The target is a MORN repeat protein from Nocardia.

Target sequence: MTGSEPIDVDDPDADMSNEYSQMFYRGERYTGEAVERGTDGTIIGLWTFVDGFEEGPSKSWYPDGAPKHTGMVARNRPVGEWREWYPDGRLQEVSVFDGPGKLVSRKKWDENGVLIDEIPRTGQPDAAGGAGEQGV

Starting nanobody, numbered sequentially along the chain: QVQLVESGGGLVQPGRSLRLSCAASGYDISTQLVAWYRQAPGKQRELVASIIYGGRISYADSVKGRFTISRDNGKNTVYLQMNSLKPEDTAVYYCNVVYDNYWGQGTQVTVSS

Every structure and outcome here reflects a model's prediction of the interface, and none comes from an experiment.

The first step changes Y to K at position 99, in the binder's CDR3, and the mutant ranks lower than the starting design. The tyrosine hydrogen-bonds to the target's N76, lies against N76 and R77, and reaches R77 with a backbone hydrogen bond. With lysine, the complex cannot be modelled reliably, so there are no new contacts to compare. Losing the ring and placing a positive charge near an arginine are both plausible costs. Y99 stays.

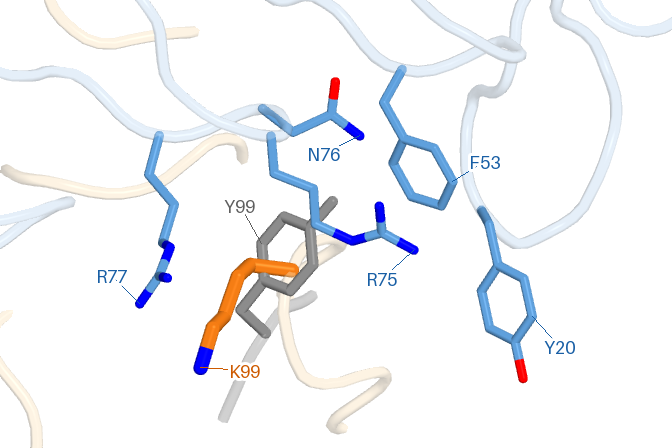
Y to K at position 99 near the target's Y20, N76 and R77, with the old side chain in gray, the new one in orange and target residues in blue. Throughout, dashed lines are the polar contacts of just the one model drawn; a bond that most other predictions lack is treated as absent in the text.

Next comes S to T at position 50, in CDR2, which scores above the starting design. Serine only grazes the target's S21, and threonine grazes both N18 and S21. The larger differences lie elsewhere: the binder's L33 settles against the target's Y20 and S21, and its T31 gains a hydrogen bond to the backbone of the target's G101. Meanwhile, the target's R77 loses its backbone hydrogen bond with the binder's Y99 and its salt bridge with the binder's D100. Threonine keeps the hydroxyl and adds a methyl group, which may seat the nanobody a little differently. The T50 variant becomes the best design so far.

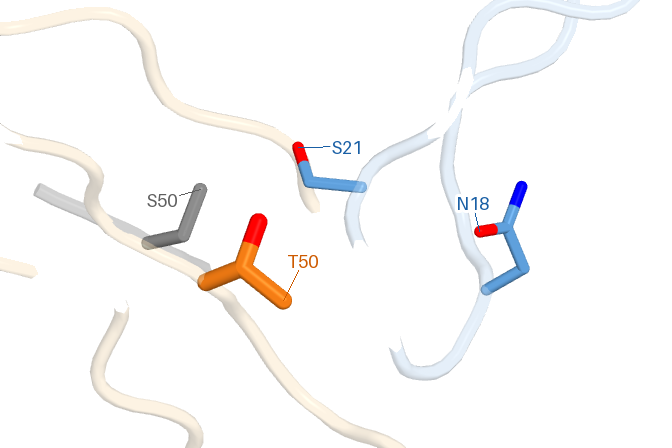
S to T at position 50, beside the target's N18 and S21.

Changing I to L at position 57, also in CDR2, leaves the ranking about level with the best design so far. Both side chains make only glancing contact with the target's M16. They are hydrophobic isomers, and moving the branch point appears to offer the target nothing new. Isoleucine is retained.

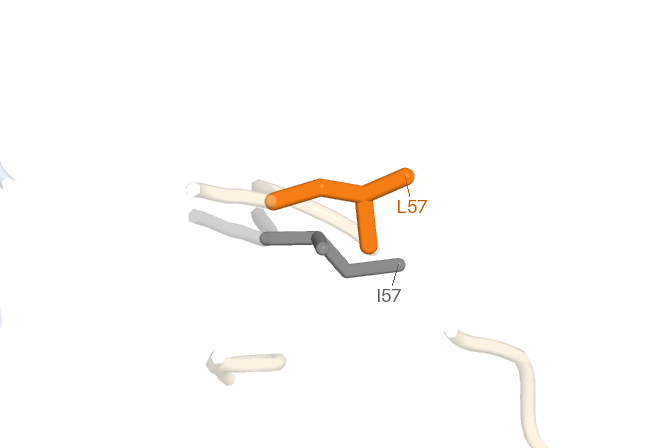
I to L at position 57, with no target residue near enough to be drawn.

The neighboring mutation, S to Y at position 58, also scores about the same. The binder's serine touches the target's M16 and hydrogen-bonds to its backbone. Tyrosine gives up that bond but spreads across M16 and S17, and the binder's Y37 gains contact with the target's E19. However, the binder's R56 loses its contact with M16 and its hydrogen bond to S21, and the bond from T31 to the target's G101 disappears. Added surface seems to be offset by lost polar contacts, and the mutation is not carried forward.

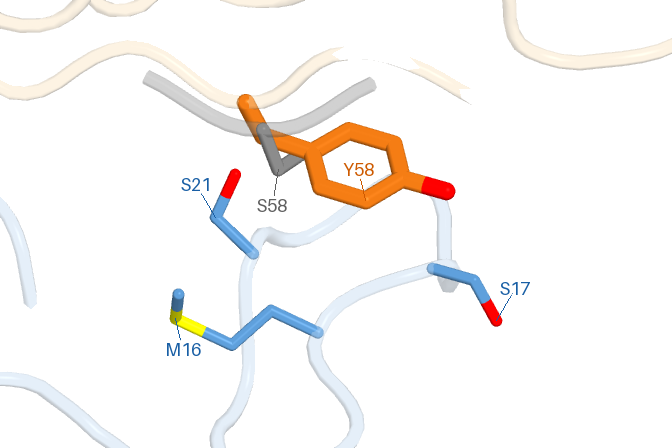
S to Y at position 58, with the target's M16, S17 and S21.

With R to S at position 56, in CDR2, the design ranks below the best so far. The arginine lies against the target's M16, W47, F49 and E54, hydrogen-bonds to N76 and to the side chain and backbone of S21, and forms a salt bridge with E54. Serine hardly reaches W47. The binder's L33 also loses contact with the target's Y20 and S21, and its L47 with N18. New contacts, from the binder's Y53 to the target's S95 and a salt bridge from its K64 to the target's D10, do not make up the difference. Arginine probably suits this site because it offers both a long chain for packing and a charged tip that donates hydrogen bonds, so R56 stays.

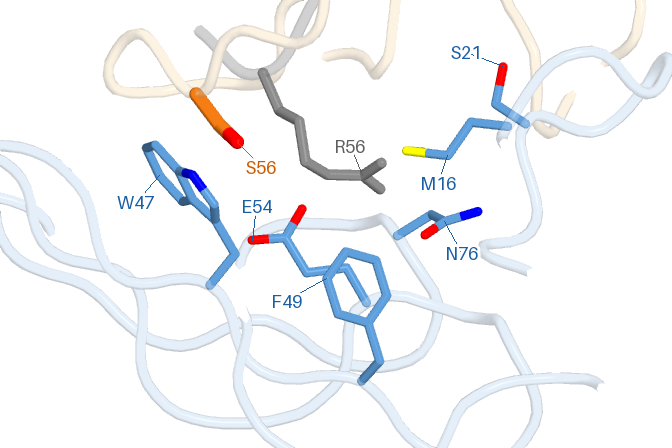
R to S at position 56, among the target's M16, S21, W47, F49, E54 and N76.

In CDR1, S to W at position 30 makes little difference to the ranking. Serine hydrogen-bonds to the target's R106, whereas tryptophan rests against it, as aromatic rings often do with arginine. The binder's T31 loses its bond to the backbone of the target's G101. One way of engaging R106 seems about as useful as the other, and the design keeps serine.

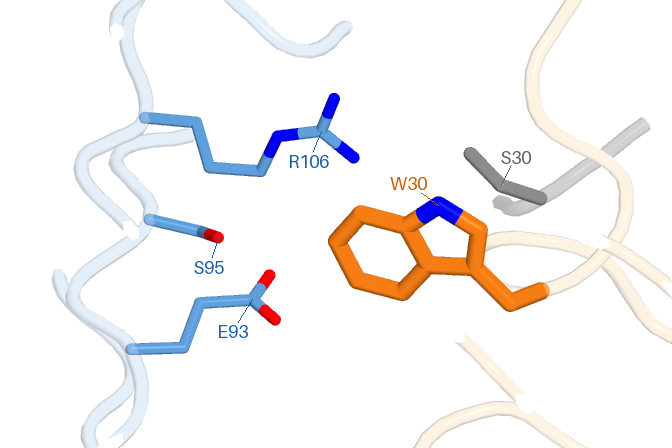
S to W at position 30, near the target's E93, S95 and R106.

The following step returns to position 56 with R to Y, and the result scores below the best design so far. No dependable placement of the binder emerges, so the tyrosine's contacts cannot be described. A ring might in principle suit the target's W47 and F49, but it cannot replace the salt bridge to E54 or the reach of arginine's hydrogen-bond donors. Since both a small and a large neutral residue rank lower, size alone is unlikely to explain the preference for arginine, which remains in place.

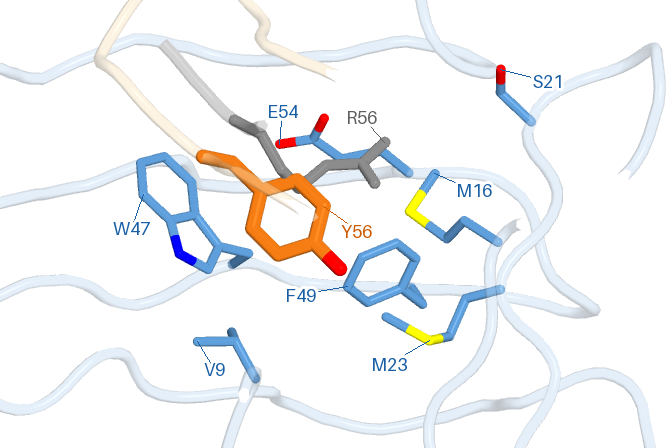
R to Y at position 56, with the target's M16, S21, W47, F49 and E54.

Mutating I to K at position 57 gives a design that ranks far higher than the best so far. Where isoleucine merely brushes the target's M16, lysine forms a salt bridge with the target's E36. The gain comes even though the binder's T31 loses its bond to the target's G101 and its L33 loses contact with S21. Leucine made no difference here, which suggests that the benefit comes from a long, positively charged side chain able to reach an acidic partner. K57 joins T50 in the best design so far.

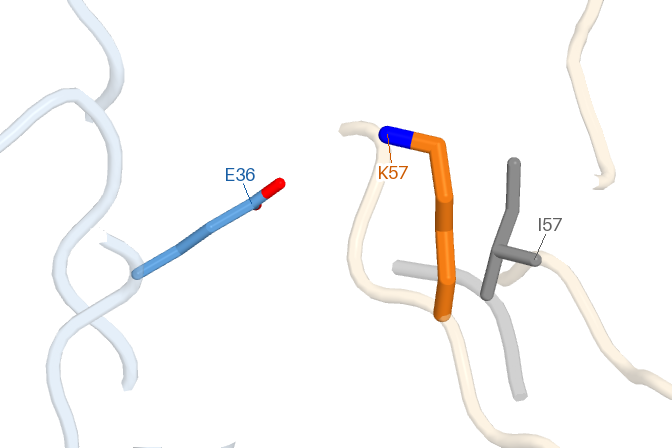
I to K at position 57, with the target's E36.

Against this design, L to Q at position 33, in CDR1, scores about level. Glutamine preserves leucine's contact with the target's Y20 and adds a hydrogen bond to the backbone of E19. The binder's I52 also comes to rest against the target's S21, but its T50 and R56 each lose a hydrogen bond to that serine. The new bond seems to be paid for nearby, and leucine stays.

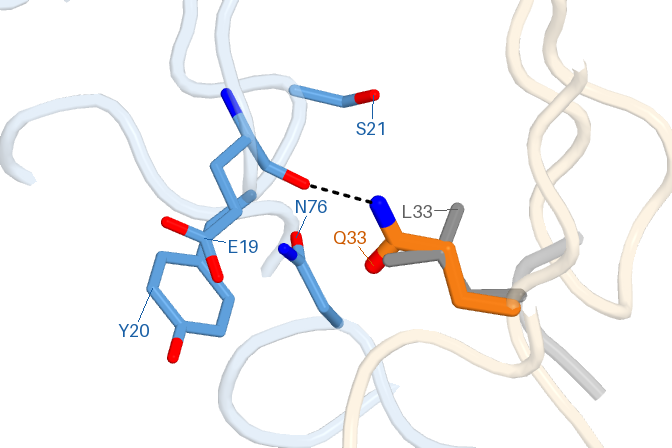
L to Q at position 33, near the target's E19, Y20, S21 and N76.

The ranking is likewise essentially unchanged by D to E at position 28, in CDR1. Either acid forms a salt bridge with the target's R106. The flexible arginine can presumably accommodate the extra methylene group, leaving the same interaction at either length. Aspartate is kept.

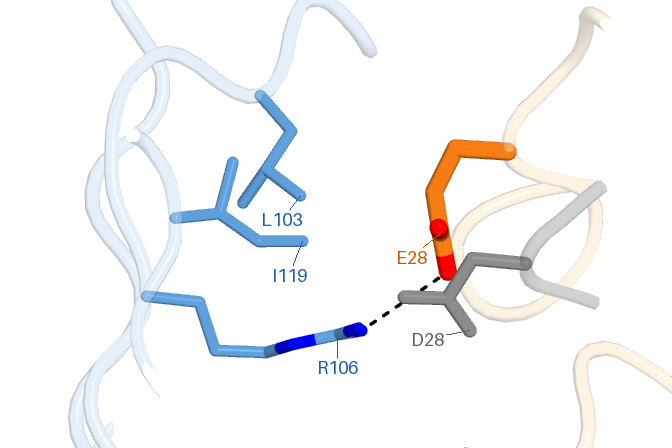
D to E at position 28, near the target's L103, R106 and I119.

Replacing I with V at position 52, in CDR2, ranks higher than the best design so far. Isoleucine presses against the target's N76, while the shorter valine makes only faint contact with S21 and E54. Next door, the binder's Y53 gains a hydrogen bond to the target's E93. Valine's own contacts do not explain the improvement, but removing a little bulk may let the loop settle so that the tyrosine reaches its partner. V52 is carried forward with T50 and K57.

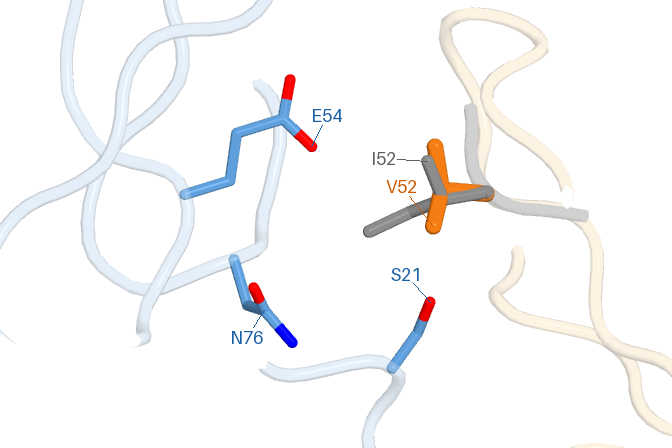
I to V at position 52, beside the target's S21, E54 and N76.

The mutation Y to G at position 99 scores below this updated design. Here the tyrosine lies against the target's Y20 and R77 and hydrogen-bonds to N76. Glycine, with no side chain, is left just skimming E19 and Y20, and it may also loosen CDR3. Together with the lysine result, this suggests that the site favors a ring with a polar tip. Y99 is retained.

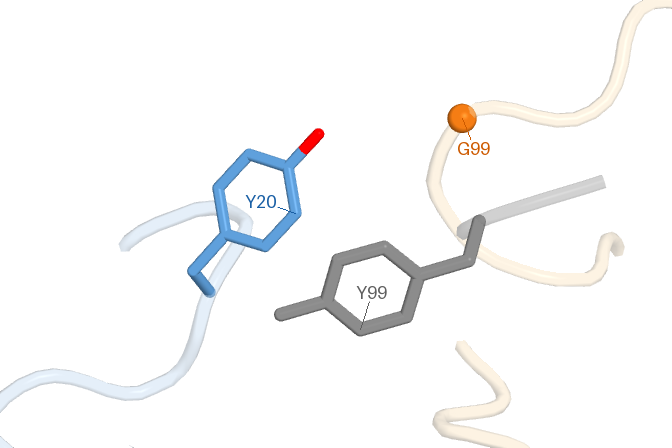
Y to G at position 99 near the target's Y20, with the old binder superimposed on the new pose.

In CDR2, Y to R at position 53 ranks about even with the best design so far. Tyrosine covers the target's P78, W82 and F97 and hydrogen-bonds to E93. Arginine keeps the contact with W82, gives up P78 and F97, and forms salt bridges with E84 and E93. This patch has both aromatic and acidic residues, so charge pairing can apparently stand in for some packing. New salt bridges bring no net gain here, and tyrosine stays.

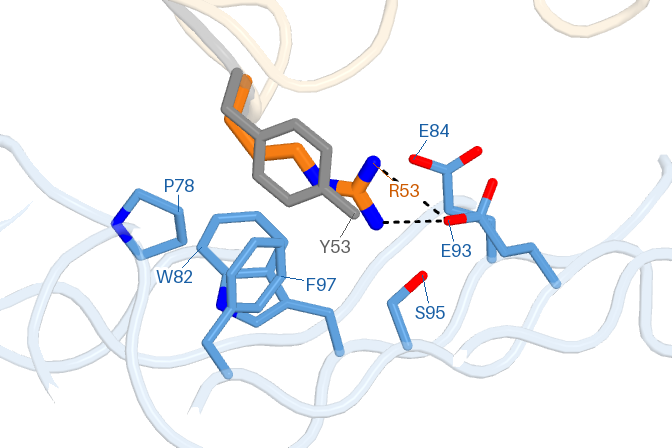
Y to R at position 53, with the target's P78, W82, E84, E93 and F97.

At the same site, Y to H at position 53 also scores roughly the same. The smaller ring still lies against the target's P78, W82 and F97, but makes no hydrogen bond to E93. That bond therefore seems dispensable, which cautions against crediting it alone for the gain from V52. Tyrosine, arginine and histidine all present a flat group and all contact W82, and this may be the more important feature. Histidine is not adopted.

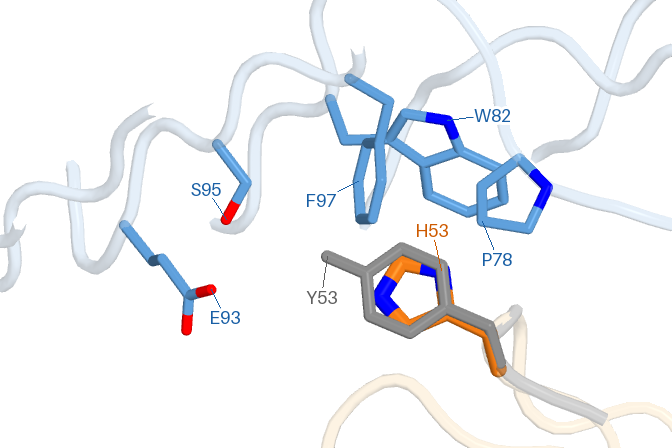
Y to H at position 53, with the target's P78, W82, E93 and F97.

Changing G to Q at position 55, in CDR2, ranks far lower than the best design so far. Glycine sits at the edge of contact with the target's W47, and glutamine only skims W47 and E84, while the binder's Y53 loses its bond to the target's E93. These small differences do not account for so large a drop. Glycine permits backbone angles that other residues resist, so it may be needed to shape the turn between the binder's Y53 and R56. G55 remains.

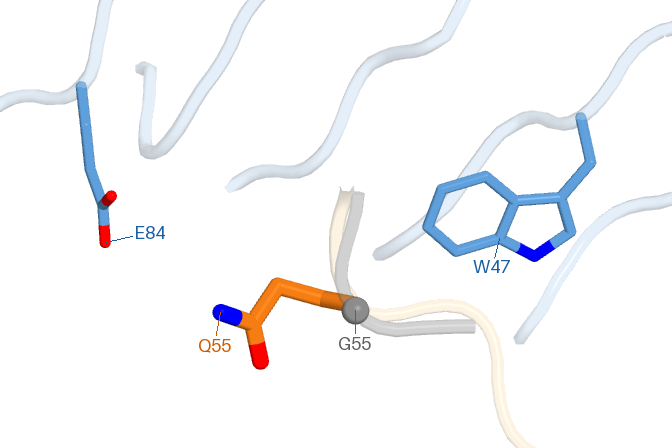
G to Q at position 55, near the target's W47 and E84.

With L to P at position 33, the design scores far below the best so far. Leucine rests against the target's Y20, but proline makes no consistent contact with the target. The binder's T31 also loses contact with the target's F97, and the hydrogen bonds from T50 to S21 and from Y53 to E93 disappear, although the binder's S58 gains one to S21. Glutamine was tolerated here, so leucine itself is not essential. More likely, proline both fails to reach Y20 and distorts the backbone through its rigid ring and missing amide hydrogen. Leucine is kept.

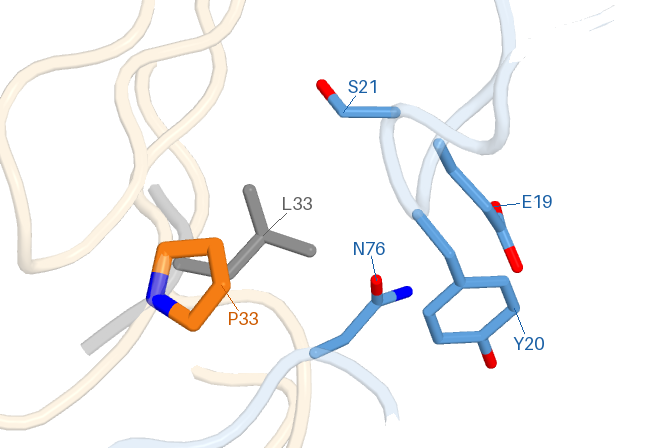
L to P at position 33, near the target's E19, Y20, S21 and N76.

The best design overall carries S to T at position 50, I to V at position 52 and I to K at position 57, all in CDR2. It ranks far higher than the starting nanobody, and its interface is predicted with confidence.

Final sequence: QVQLVESGGGLVQPGRSLRLSCAASGYDISTQLVAWYRQAPGKQRELVATIVYGGRKSYADSVKGRFTISRDNGKNTVYLQMNSLKPEDTAVYYCNVVYDNYWGQGTQVTVSS

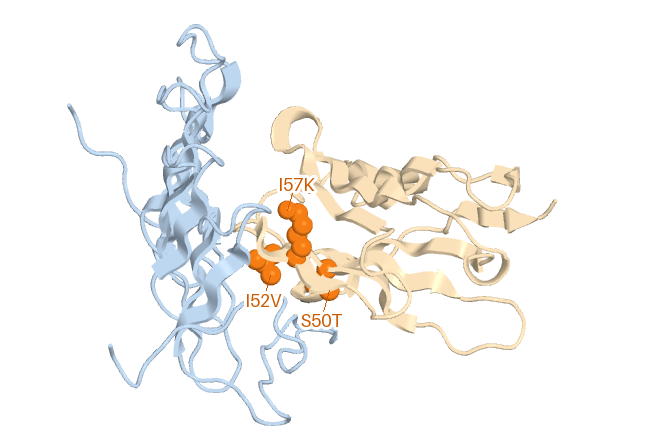
The whole final complex, with the target in pale blue, the binder in pale orange and the side chains that differ from the start as orange spheres.

For this target, the predictions favor an interface built around the binder's R56, which lies against the target's M16, W47 and F49, hydrogen-bonds to S21 and pairs with E54, and the binder's Y99, which meets the target's Y20, N76 and R77. Binder position 53 takes a sizable, flat group against the target's W82, with tyrosine, histidine and arginine ranking alike. Position 33 accepts leucine or glutamine against the target's Y20, which the binder's V98 also contacts. The target's R106 is served by either acid at position 28 and by serine or tryptophan at position 30. Further support comes from the binder's T31 against the target's F97, its S58 against M16, and its framework residues L47, against S17 and N18, and N73, bonded to K108.

Within CDR2, the predictions prefer threonine at position 50, which hydrogen-bonds to the target's S21 in the final model, the compact valine at 52 and lysine at 57. The lysine gives the largest gain, although its salt bridge to the target's E36 is not among the final model's contacts, so that explanation remains tentative. The predictions disfavor replacing the binder's R56 or Y99, adding a side chain at G55, and putting proline at position 33. Extra bulk at positions 30 and 58 brings no predicted advantage.